A nanobody for an Arm DNA-binding domain-containing protein from Bacteroidales

The target is an Arm DNA-binding domain-containing protein from Bacteroidales; the stretch modelled here may be one domain of it.

Target sequence: MKTELKVHFYLRKTDEKKNGECPVIGKITIGKDVVQFSAKLTAKASLWDIVSGRVTGKSKHATEINATLDKINVAVTTSYYR
Starting nanobody sequence: QVQLVESGGGLVQAGGSLRLSCAASGRTDSIQDMGWFRQAQGKEREFVATIDVDDGTTYYTNSVKGRFTISRDDATNTVYLQMNSLKPEDTAIYYCAASPLSFIYGPRGRVLYTYWGQGTQVTVSS

Co-folded model of the target and the binder:
């Protein structure tokens, strides 16, 4: 039985671009170990839901970003629990 | 899918040098981080060195700093590990590994690496 893996995404607001977008950072937690990685994309801070770690709304921006974050989550989770 | 093939292992005297190579093929555009882990008999597989594919930033475990150098050839999708001043404790199977993640912070645990080679044996005699 493996320790539970958690994957969360957040915005690095200290690096906000002039268009209101911030880098998206992924955070993996395994027990007391924390690993952070760049999702290699930015998202509008005004549309970001802190609880879900996703972009709100149904715009093309939201749909494409959230699909990418979902793919990353699946890839990490699959690798861990295989 | 990504395939990783290691080469360059062998038997070497303590104080000697070896250069490992790892060629990546397949969907290599998905790779963000590549490097080497090693596993000595009876021990868990441990991080040795990795290199960020985009910016070339390198990371080393403390026991190899100053002795091992990781590098990458973008044109051939090949990563190298130059191992100098080898010690008997460096004896292990060395595995090439790759990840789709661009790491910023935290330990490079093996569970974060999706693709693996079959390993190459490095034996350092005293």
């Amino acid at each position: 039985m493996k320790t539970e893996l958690k994957v969360h995404f957040y915005l690095r607001k200290t690096d906000e671009k002039k268009n209101g977008e911030c880098p998206v950072i992924g955070k993996i937690t395994i027990g007391k170990d924390v690993v952070q990685f760049s999702a290699k994309l930015t998202a509008k801070a005004s549309l970001w839901d802190i609880v879900s770690g996703r972009v709100t709304g149904k715009s093309k921006h939201a749909t494409e970003i959230n699909a990418t974050l979902d793919k990353i989550n699946v890839a990490v989770t699959t690798s861990y629990y295989r | 899918q990504v395939q990783l093939v290691e080469s360059g292992g062998g038997l070497v005297q303590a104080g000697g040098s070896l250069r490992l190579s790892c060629a990546a093929s397949g969907r290599t555009d998905s790779i963000q981080d590549m490097g080497w882990f090693r596993q000595a008999q009876g021990k868990e597989r441990e991080f040795v060195a990795t290199i960020d594919v985009d910016d070339g930033t390198t990371y080393y475990t403390n026991s190899v700093k100053g002795r091992f150098t990781i590098s990458r050839d973008d044109a051939t999708n090949t990563v190298y590990l130059q191992m100098n001043s080898l010690k008997p404790e460096d004896t292990a199977i060395y595995y090439c590994a790759a990840s789709p993640l661009s790491f910023i912070y935290g330990p490079r645990g093996r569970v974060l690496y999706t693709y693996w080679g079959q390993g190459t044996q490095v034996t350092v005699s005293s």

Every structure and every binding outcome below is computed from modelled complexes of the two proteins; none is measured.

1. Two loop substitutions, D54L + G106D in the binder — predicted to weaken binding to the target, by a wide margin. The starting design is the parent here, and it stays the parent. Binder residues are counted straight along the chain, which puts D54 in CDR2 and G106 in CDR3. In the parent, D54 forms a salt bridge with the target's K40, while G106 only grazes the target's V34 and V35. With both substitutions in, the model no longer places the binder reliably, so there are no new contacts to read. Leucine has no charge to offer K40, which may contribute, but the pair can't be separated.

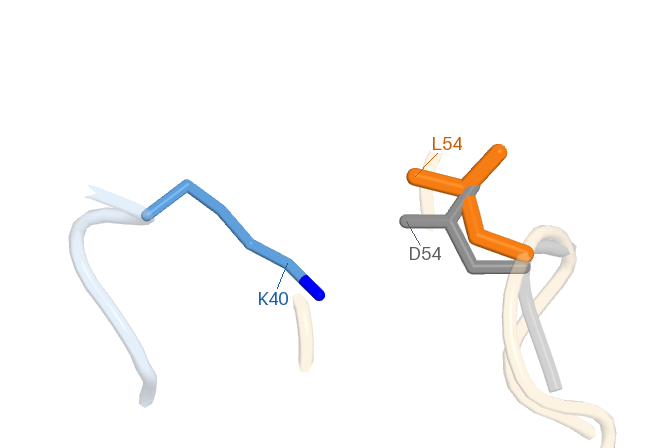
Close-up of D54L near the target's K40, with the old side chain in gray, the new one in orange and the target in blue. Only one of the repeated predictions is pictured each time, with dashes for its possible hydrogen bonds; the text counts only contacts that most of the models share.

2. After L101S + Y105F, the binder is predicted to hold on to the target far more loosely than the parent does. The parent is unchanged. Both residues sit in CDR3. L101 rests against the target's F37 and V76, and Y105 makes a hydrogen bond, backbone to backbone, with the target's Q36. The model finds no dependable placement for the double variant. Serine is small and polar, so it probably gives F37 and V76 much less to hold than leucine does. Phenylalanine differs from tyrosine only by a hydroxyl, and its share of the result is unknown.

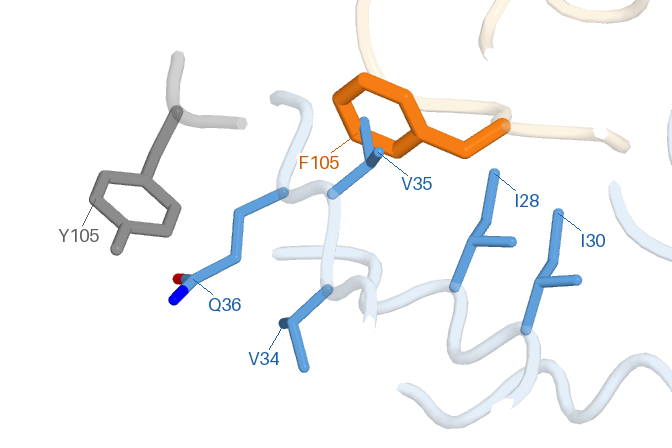
Close-up of Y105F, laid onto the earlier design's pose, with the target's I28, I30, V34, V35 and Q36.

3. Once Y105R is made, the binder will, by prediction, grip the target more loosely than the parent does, so the parent stays. The backbone hydrogen bond between position 105 and the target's Q36 disappears, and R105 makes no lasting contact of its own. Nearby in the binder, R108 moves onto the target's V35, while I104 loses its contact with S38. The lost bond belongs to the backbone, so the side chain matters indirectly: a long, positively charged arginine probably shifts this part of the loop.

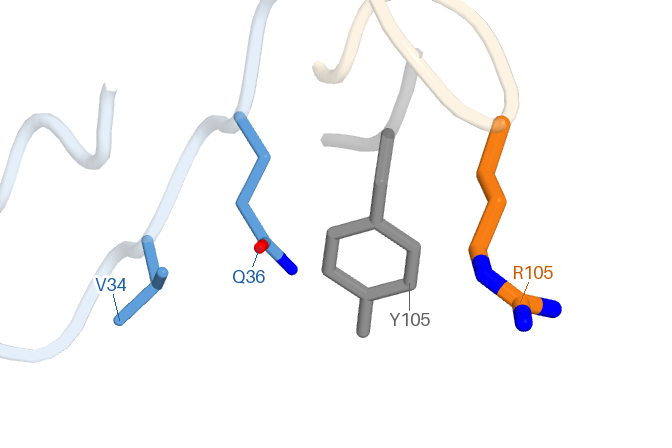
Close-up of Y105R with the target's V34 and Q36.

4. Carrying S102I + F103I, the binder is predicted to bind about like the parent, which is kept. At CDR3 position 102, the backbone hydrogen bond to the target's S38 survives, and the isoleucine lies against S38 as well as K40, where the serine met only K40. At 103, phenylalanine's firm contact with the target's V35 gives way to a light touch on V35, Q36 and F37. Elsewhere, V111 gains V76, but L101 loses it, and the salt bridge from D54 to K40 is gone. The gains and losses may roughly cancel. Both new side chains are hydrophobic, and together they are tolerated.

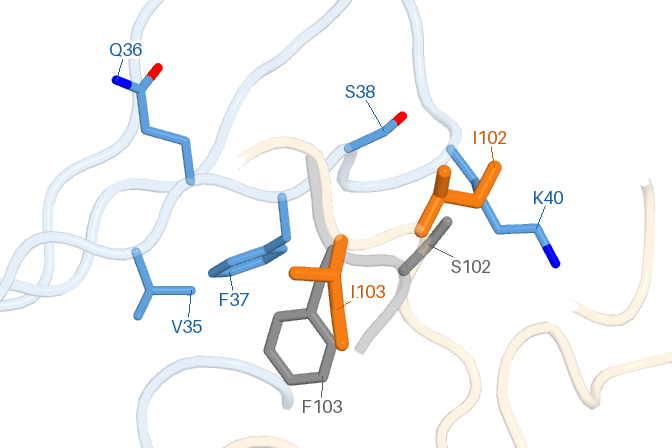
Close-up of S102I and F103I with the target's V35, Q36, F37, S38 and K40.

5. When you put P107L into the binder, predicted affinity for the target falls steeply, and the parent stays. P107, in CDR3, lies against the target's D33 and V35. With leucine there, the modelled complex loses any trustworthy arrangement. Leucine is hydrophobic too, so a loss of greasy character is a poor explanation. Its longer, more flexible side chain may not fit where proline's compact ring does, though no contacts remain to confirm that.

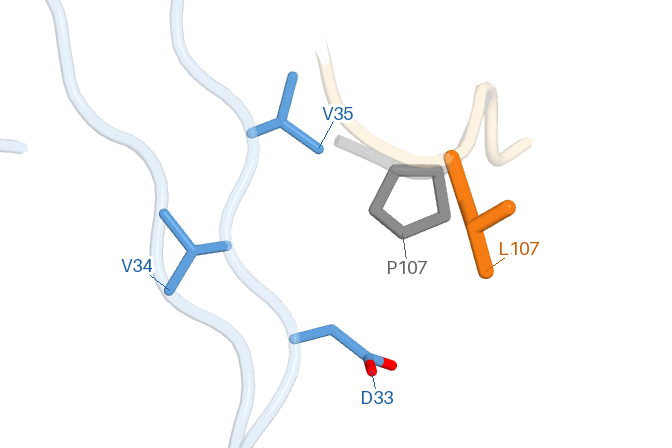
Close-up of P107L with the target's D33, V34 and V35.

6. Predicted binding of this binder to the target, given G106A, drops, and the parent is kept. This is position 106 on its own, with the smallest side chain that can replace glycine's hydrogen. The glycine's slight touch on the target's V34 and V35 is lost. So are two neighbouring contacts: I104 with S38, and the backbone hydrogen bond from Y105 to Q36. The likely reason is size, since even one added methyl group seems to disturb the loop around it.

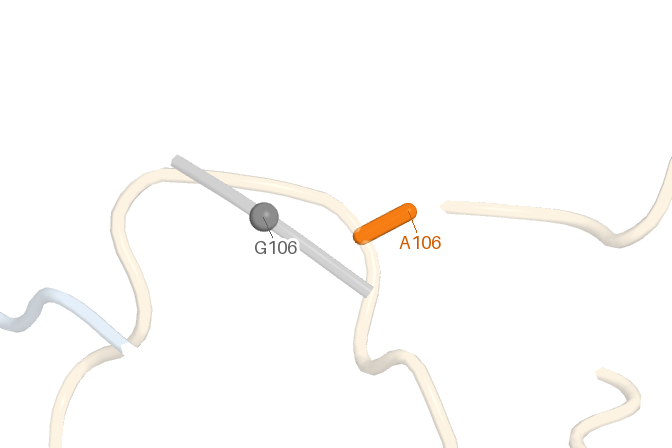
Close-up of G106A, with the old binder laid onto the new pose and no target residue close enough to be drawn.

7. A one-carbon trim in CDR3, L112V in the binder — predicted to weaken binding to the target. The parent stays. L112 fills in against the target's I28 and V35; the valine only brushes the same two residues. V111 picks up a contact with the target's I30, but L101 lets go of V76. Both side chains are hydrophobic, so the difference is probably reach: valine is shorter and covers less of I28 and V35.

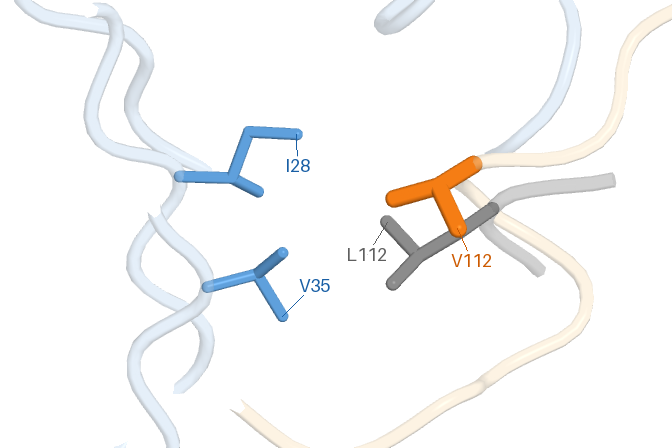
Close-up of L112V with the target's I28 and V35.

8. After I104L, the binder is predicted to hold on to the target about as tightly as the parent does, and the parent is retained. Position 104 sits in the middle of the CDR3 contact, touching the target's I25, Q36, F37 and S38 and sharing a backbone hydrogen bond with Q36. The leucine keeps every one of these contacts. Isoleucine and leucine are equally large and similarly hydrophobic, which is probably why the swap makes so little difference.

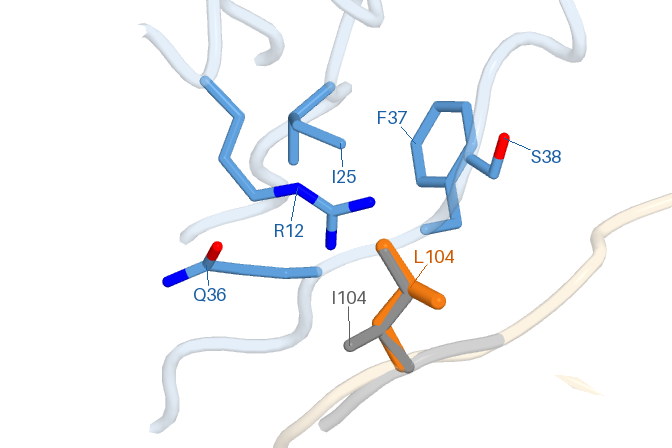
Close-up of I104L with the target's R12, I25, Q36, F37 and S38.

9. Once F103N is made, the binder will, by prediction, grip the target more loosely than the parent does; the parent stands. F103 leans on the target's V35, whereas N103 turns up against S38 instead. Binder residue Q32 gains a hydrogen bond to K40, but I104 loses its contacts with I25 and F37 and its backbone hydrogen bond with Q36. A polar asparagine is a poor match for V35, which probably explains the shift. The isoleucine tried here earlier, alongside S102I, is hydrophobic and costs nothing overall.

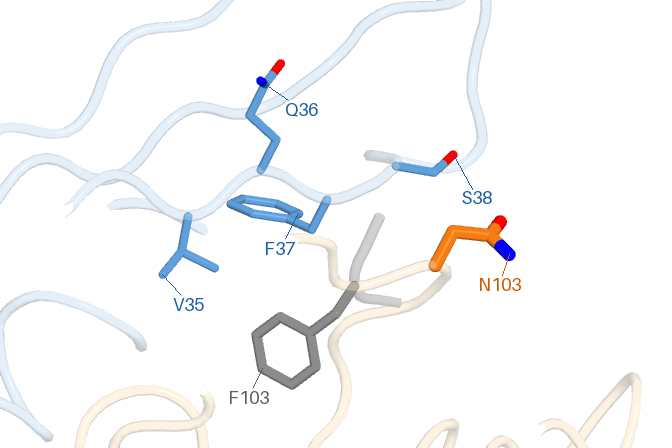
Close-up of F103N with the target's V35, Q36, F37 and S38.

10. Carrying G106T, the binder is predicted to bind far worse than the parent, which remains in place. The glycine's faint contact with V34 and V35 is replaced by no reliable placement at all. Threonine is bulkier than alanine, and the predicted loss is larger too, which fits the idea that this spot has little room for a side chain.

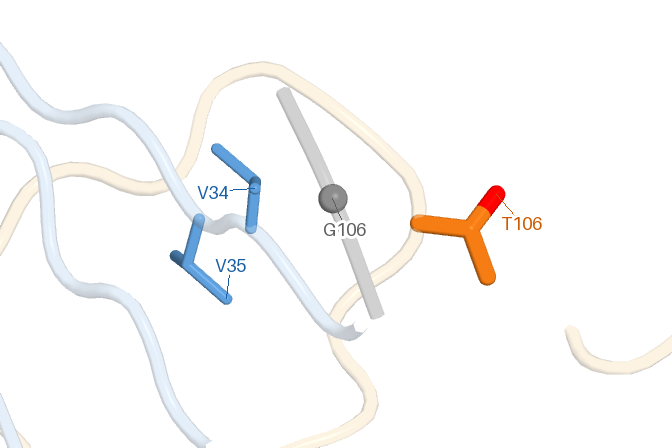
Close-up of G106T, laid onto the earlier design's pose, with the target's V34 and V35.

11. When you put I104L + G106M into the binder, predicted affinity for the target falls sharply, and the parent is kept. The model gives neither L104 nor M106 a position worth trusting. I104L on its own leaves the prediction level, so suspicion falls on G106M, although the two could also interfere with each other. Methionine is hydrophobic, so a greasy character does not seem to rescue a large side chain at 106.

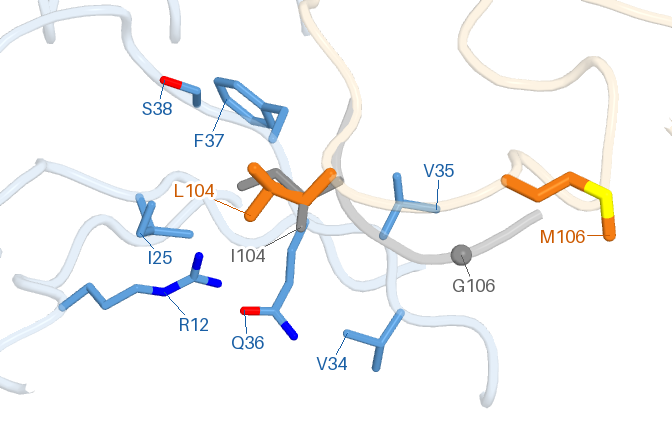
Close-up of I104L and G106M with the target's R12, I25, V34, V35, Q36, F37 and S38.

12. Predicted binding of this binder to the target, given L101S alone, drops a long way. The parent stays. The leucine's contacts with F37 and V76 have no dependable replacement in the model. This substitution also appears in design 2, and here it is enough by itself to bring a large predicted loss. Y105F therefore remains untested on its own. Swapping a hydrophobic side chain for a small polar one beside F37 and V76 is the probable cause.

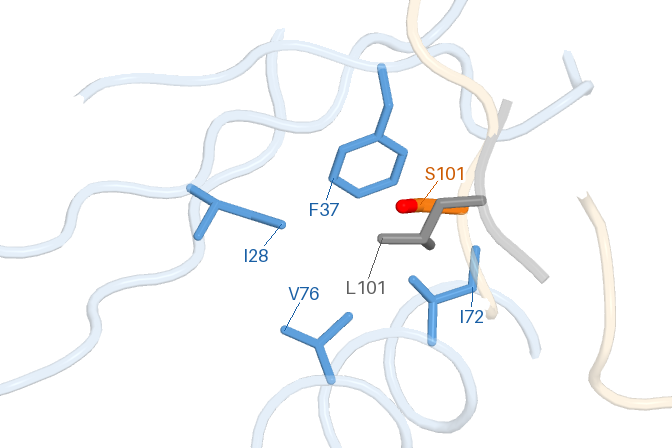
Close-up of L101S with the target's I28, F37, I72 and V76.

13. A polar side chain at the CDR3 glycine, G106N in the binder — predicted to weaken binding to the target greatly. The parent is unchanged. Once more, the glycine's light touch on V34 and V35 gives way to a complex the model can't pin down. Asparagine is polar and methionine is not, yet designs carrying either one do badly, so size looks like a better explanation than polarity.

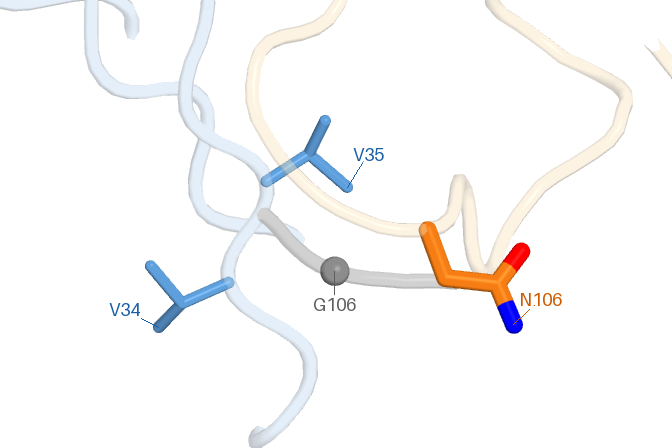
Close-up of G106N, laid onto the earlier design's pose, with the target's V34 and V35.

14. After T114D, the binder is predicted to hold on to the target far more tightly than the parent does, so this design becomes the new parent. Position 114 lies near the end of CDR3. The threonine only skims the target's S79, while the aspartate forms a hydrogen bond with it. Y105 also settles against Q36. A charged, strongly polar side chain is a reasonable partner for a serine, but these two small gains don't fully account for so large a predicted change.

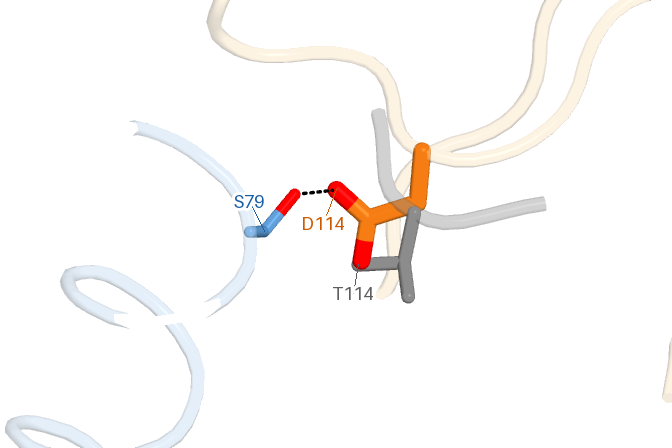
Close-up of T114D with the target's S79.

15. Once Y105D + G109L is made, the binder will, by prediction, grip the target more tightly than the parent does, and it takes over as parent, with T114D still in place. D105 keeps both the backbone hydrogen bond to Q36 and the contact with that residue's side. At 109, glycine has no lasting contact with the target, whereas leucine reaches D33 and V35. A hydrophobic side chain against V35 probably helps, but the two substitutions arrive together, so neither can claim the gain.

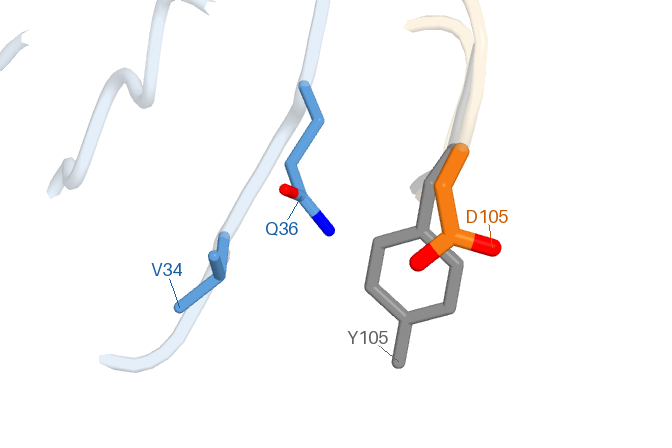
Close-up of Y105D with the target's V34 and Q36.

16. Carrying D105S, the binder is predicted to bind about like the parent, which stays. The backbone hydrogen bond to Q36 is intact, and S105 adds a second hydrogen bond to Q36 where D105 simply rests against it. Both side chains are small and polar, which may be why they are interchangeable. The aspartate's negative charge doesn't seem to be needed.

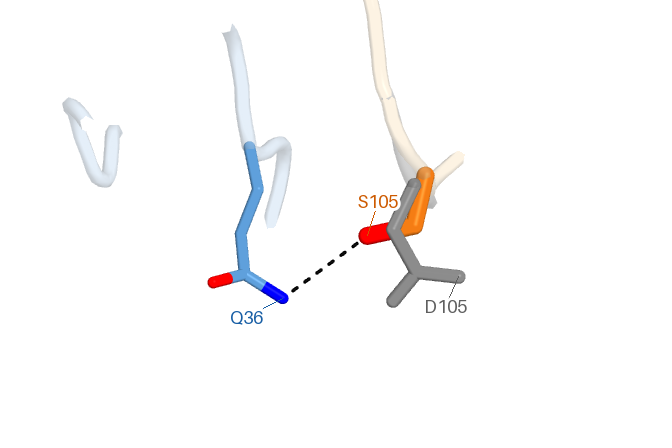
Close-up of D105S with the target's Q36.

17. When you put L109P into the binder, predicted affinity for the target falls, and the parent is kept. L109 touches D33 and V35; P109 holds on to V35 alone. Proline is hydrophobic but more compact, so it probably covers less of the target here. This favors leucine over proline at 109, but it doesn't show how leucine compares with the original glycine.

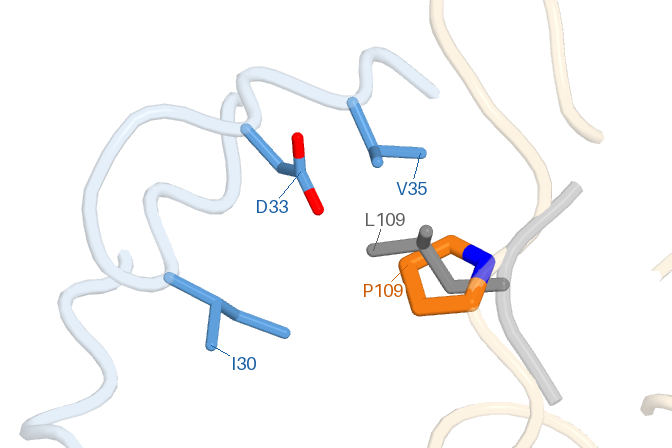
Close-up of L109P with the target's I30, D33 and V35.

The best design overall is the one from design 15. It carries Y105D + G109L + T114D and is predicted to bind far better than the starting nanobody.

Final nanobody sequence: QVQLVESGGGLVQAGGSLRLSCAASGRTDSIQDMGWFRQAQGKEREFVATIDVDDGTTYYTNSVKGRFTISRDDATNTVYLQMNSLKPEDTAIYYCAASPLSFIDGPRLRVLYDYWGQGTQVTVSS

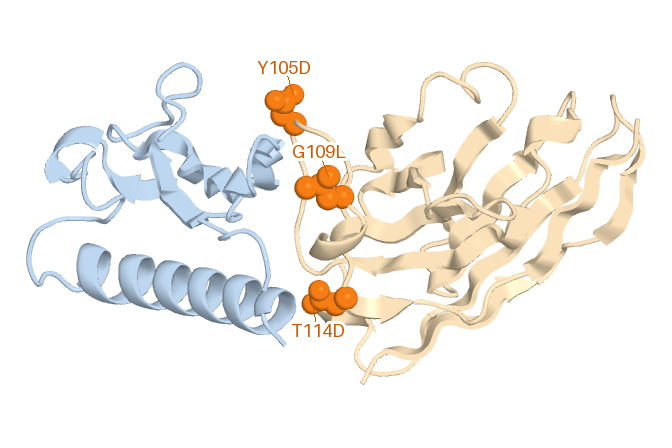
The whole final complex, with the target in pale blue, the binder in pale orange and the side chains that differ from the start as orange spheres.

What does this target want from a binder? The predictions favor a CDR3 that lays hydrophobic side chains along the target's I25, I28, V35, F37 and V76, with polar contacts around them. Position 101 needs a sizeable hydrophobic residue; leucine serves, and serine brings a large predicted loss. Position 104 accepts isoleucine or leucine. Position 112 favors leucine over the shorter valine. Position 103 favors phenylalanine over asparagine, and isoleucine is tolerated there when it comes with S102I.

Leave position 106 as glycine: alanine costs affinity in the predictions, and every design with something larger there does far worse. Keep proline at 107, where leucine is predicted to fail. At 105, what matters most seems to be the backbone hydrogen bond to Q36. Aspartate and serine both keep it, and arginine loses it. Leucine at 109 is a sensible choice, though its own contribution is not isolated.

For the polar contacts, aspartate at 114 pairs with S79 and comes with the largest predicted gain. D54 offers K40 a salt bridge and is worth keeping, but its importance is unsettled: it is replaced only alongside G106D, and design 4 loses the bridge without a predicted penalty. Above all, avoid adding bulk at 106 or putting small polar residues where the target offers a hydrophobic surface.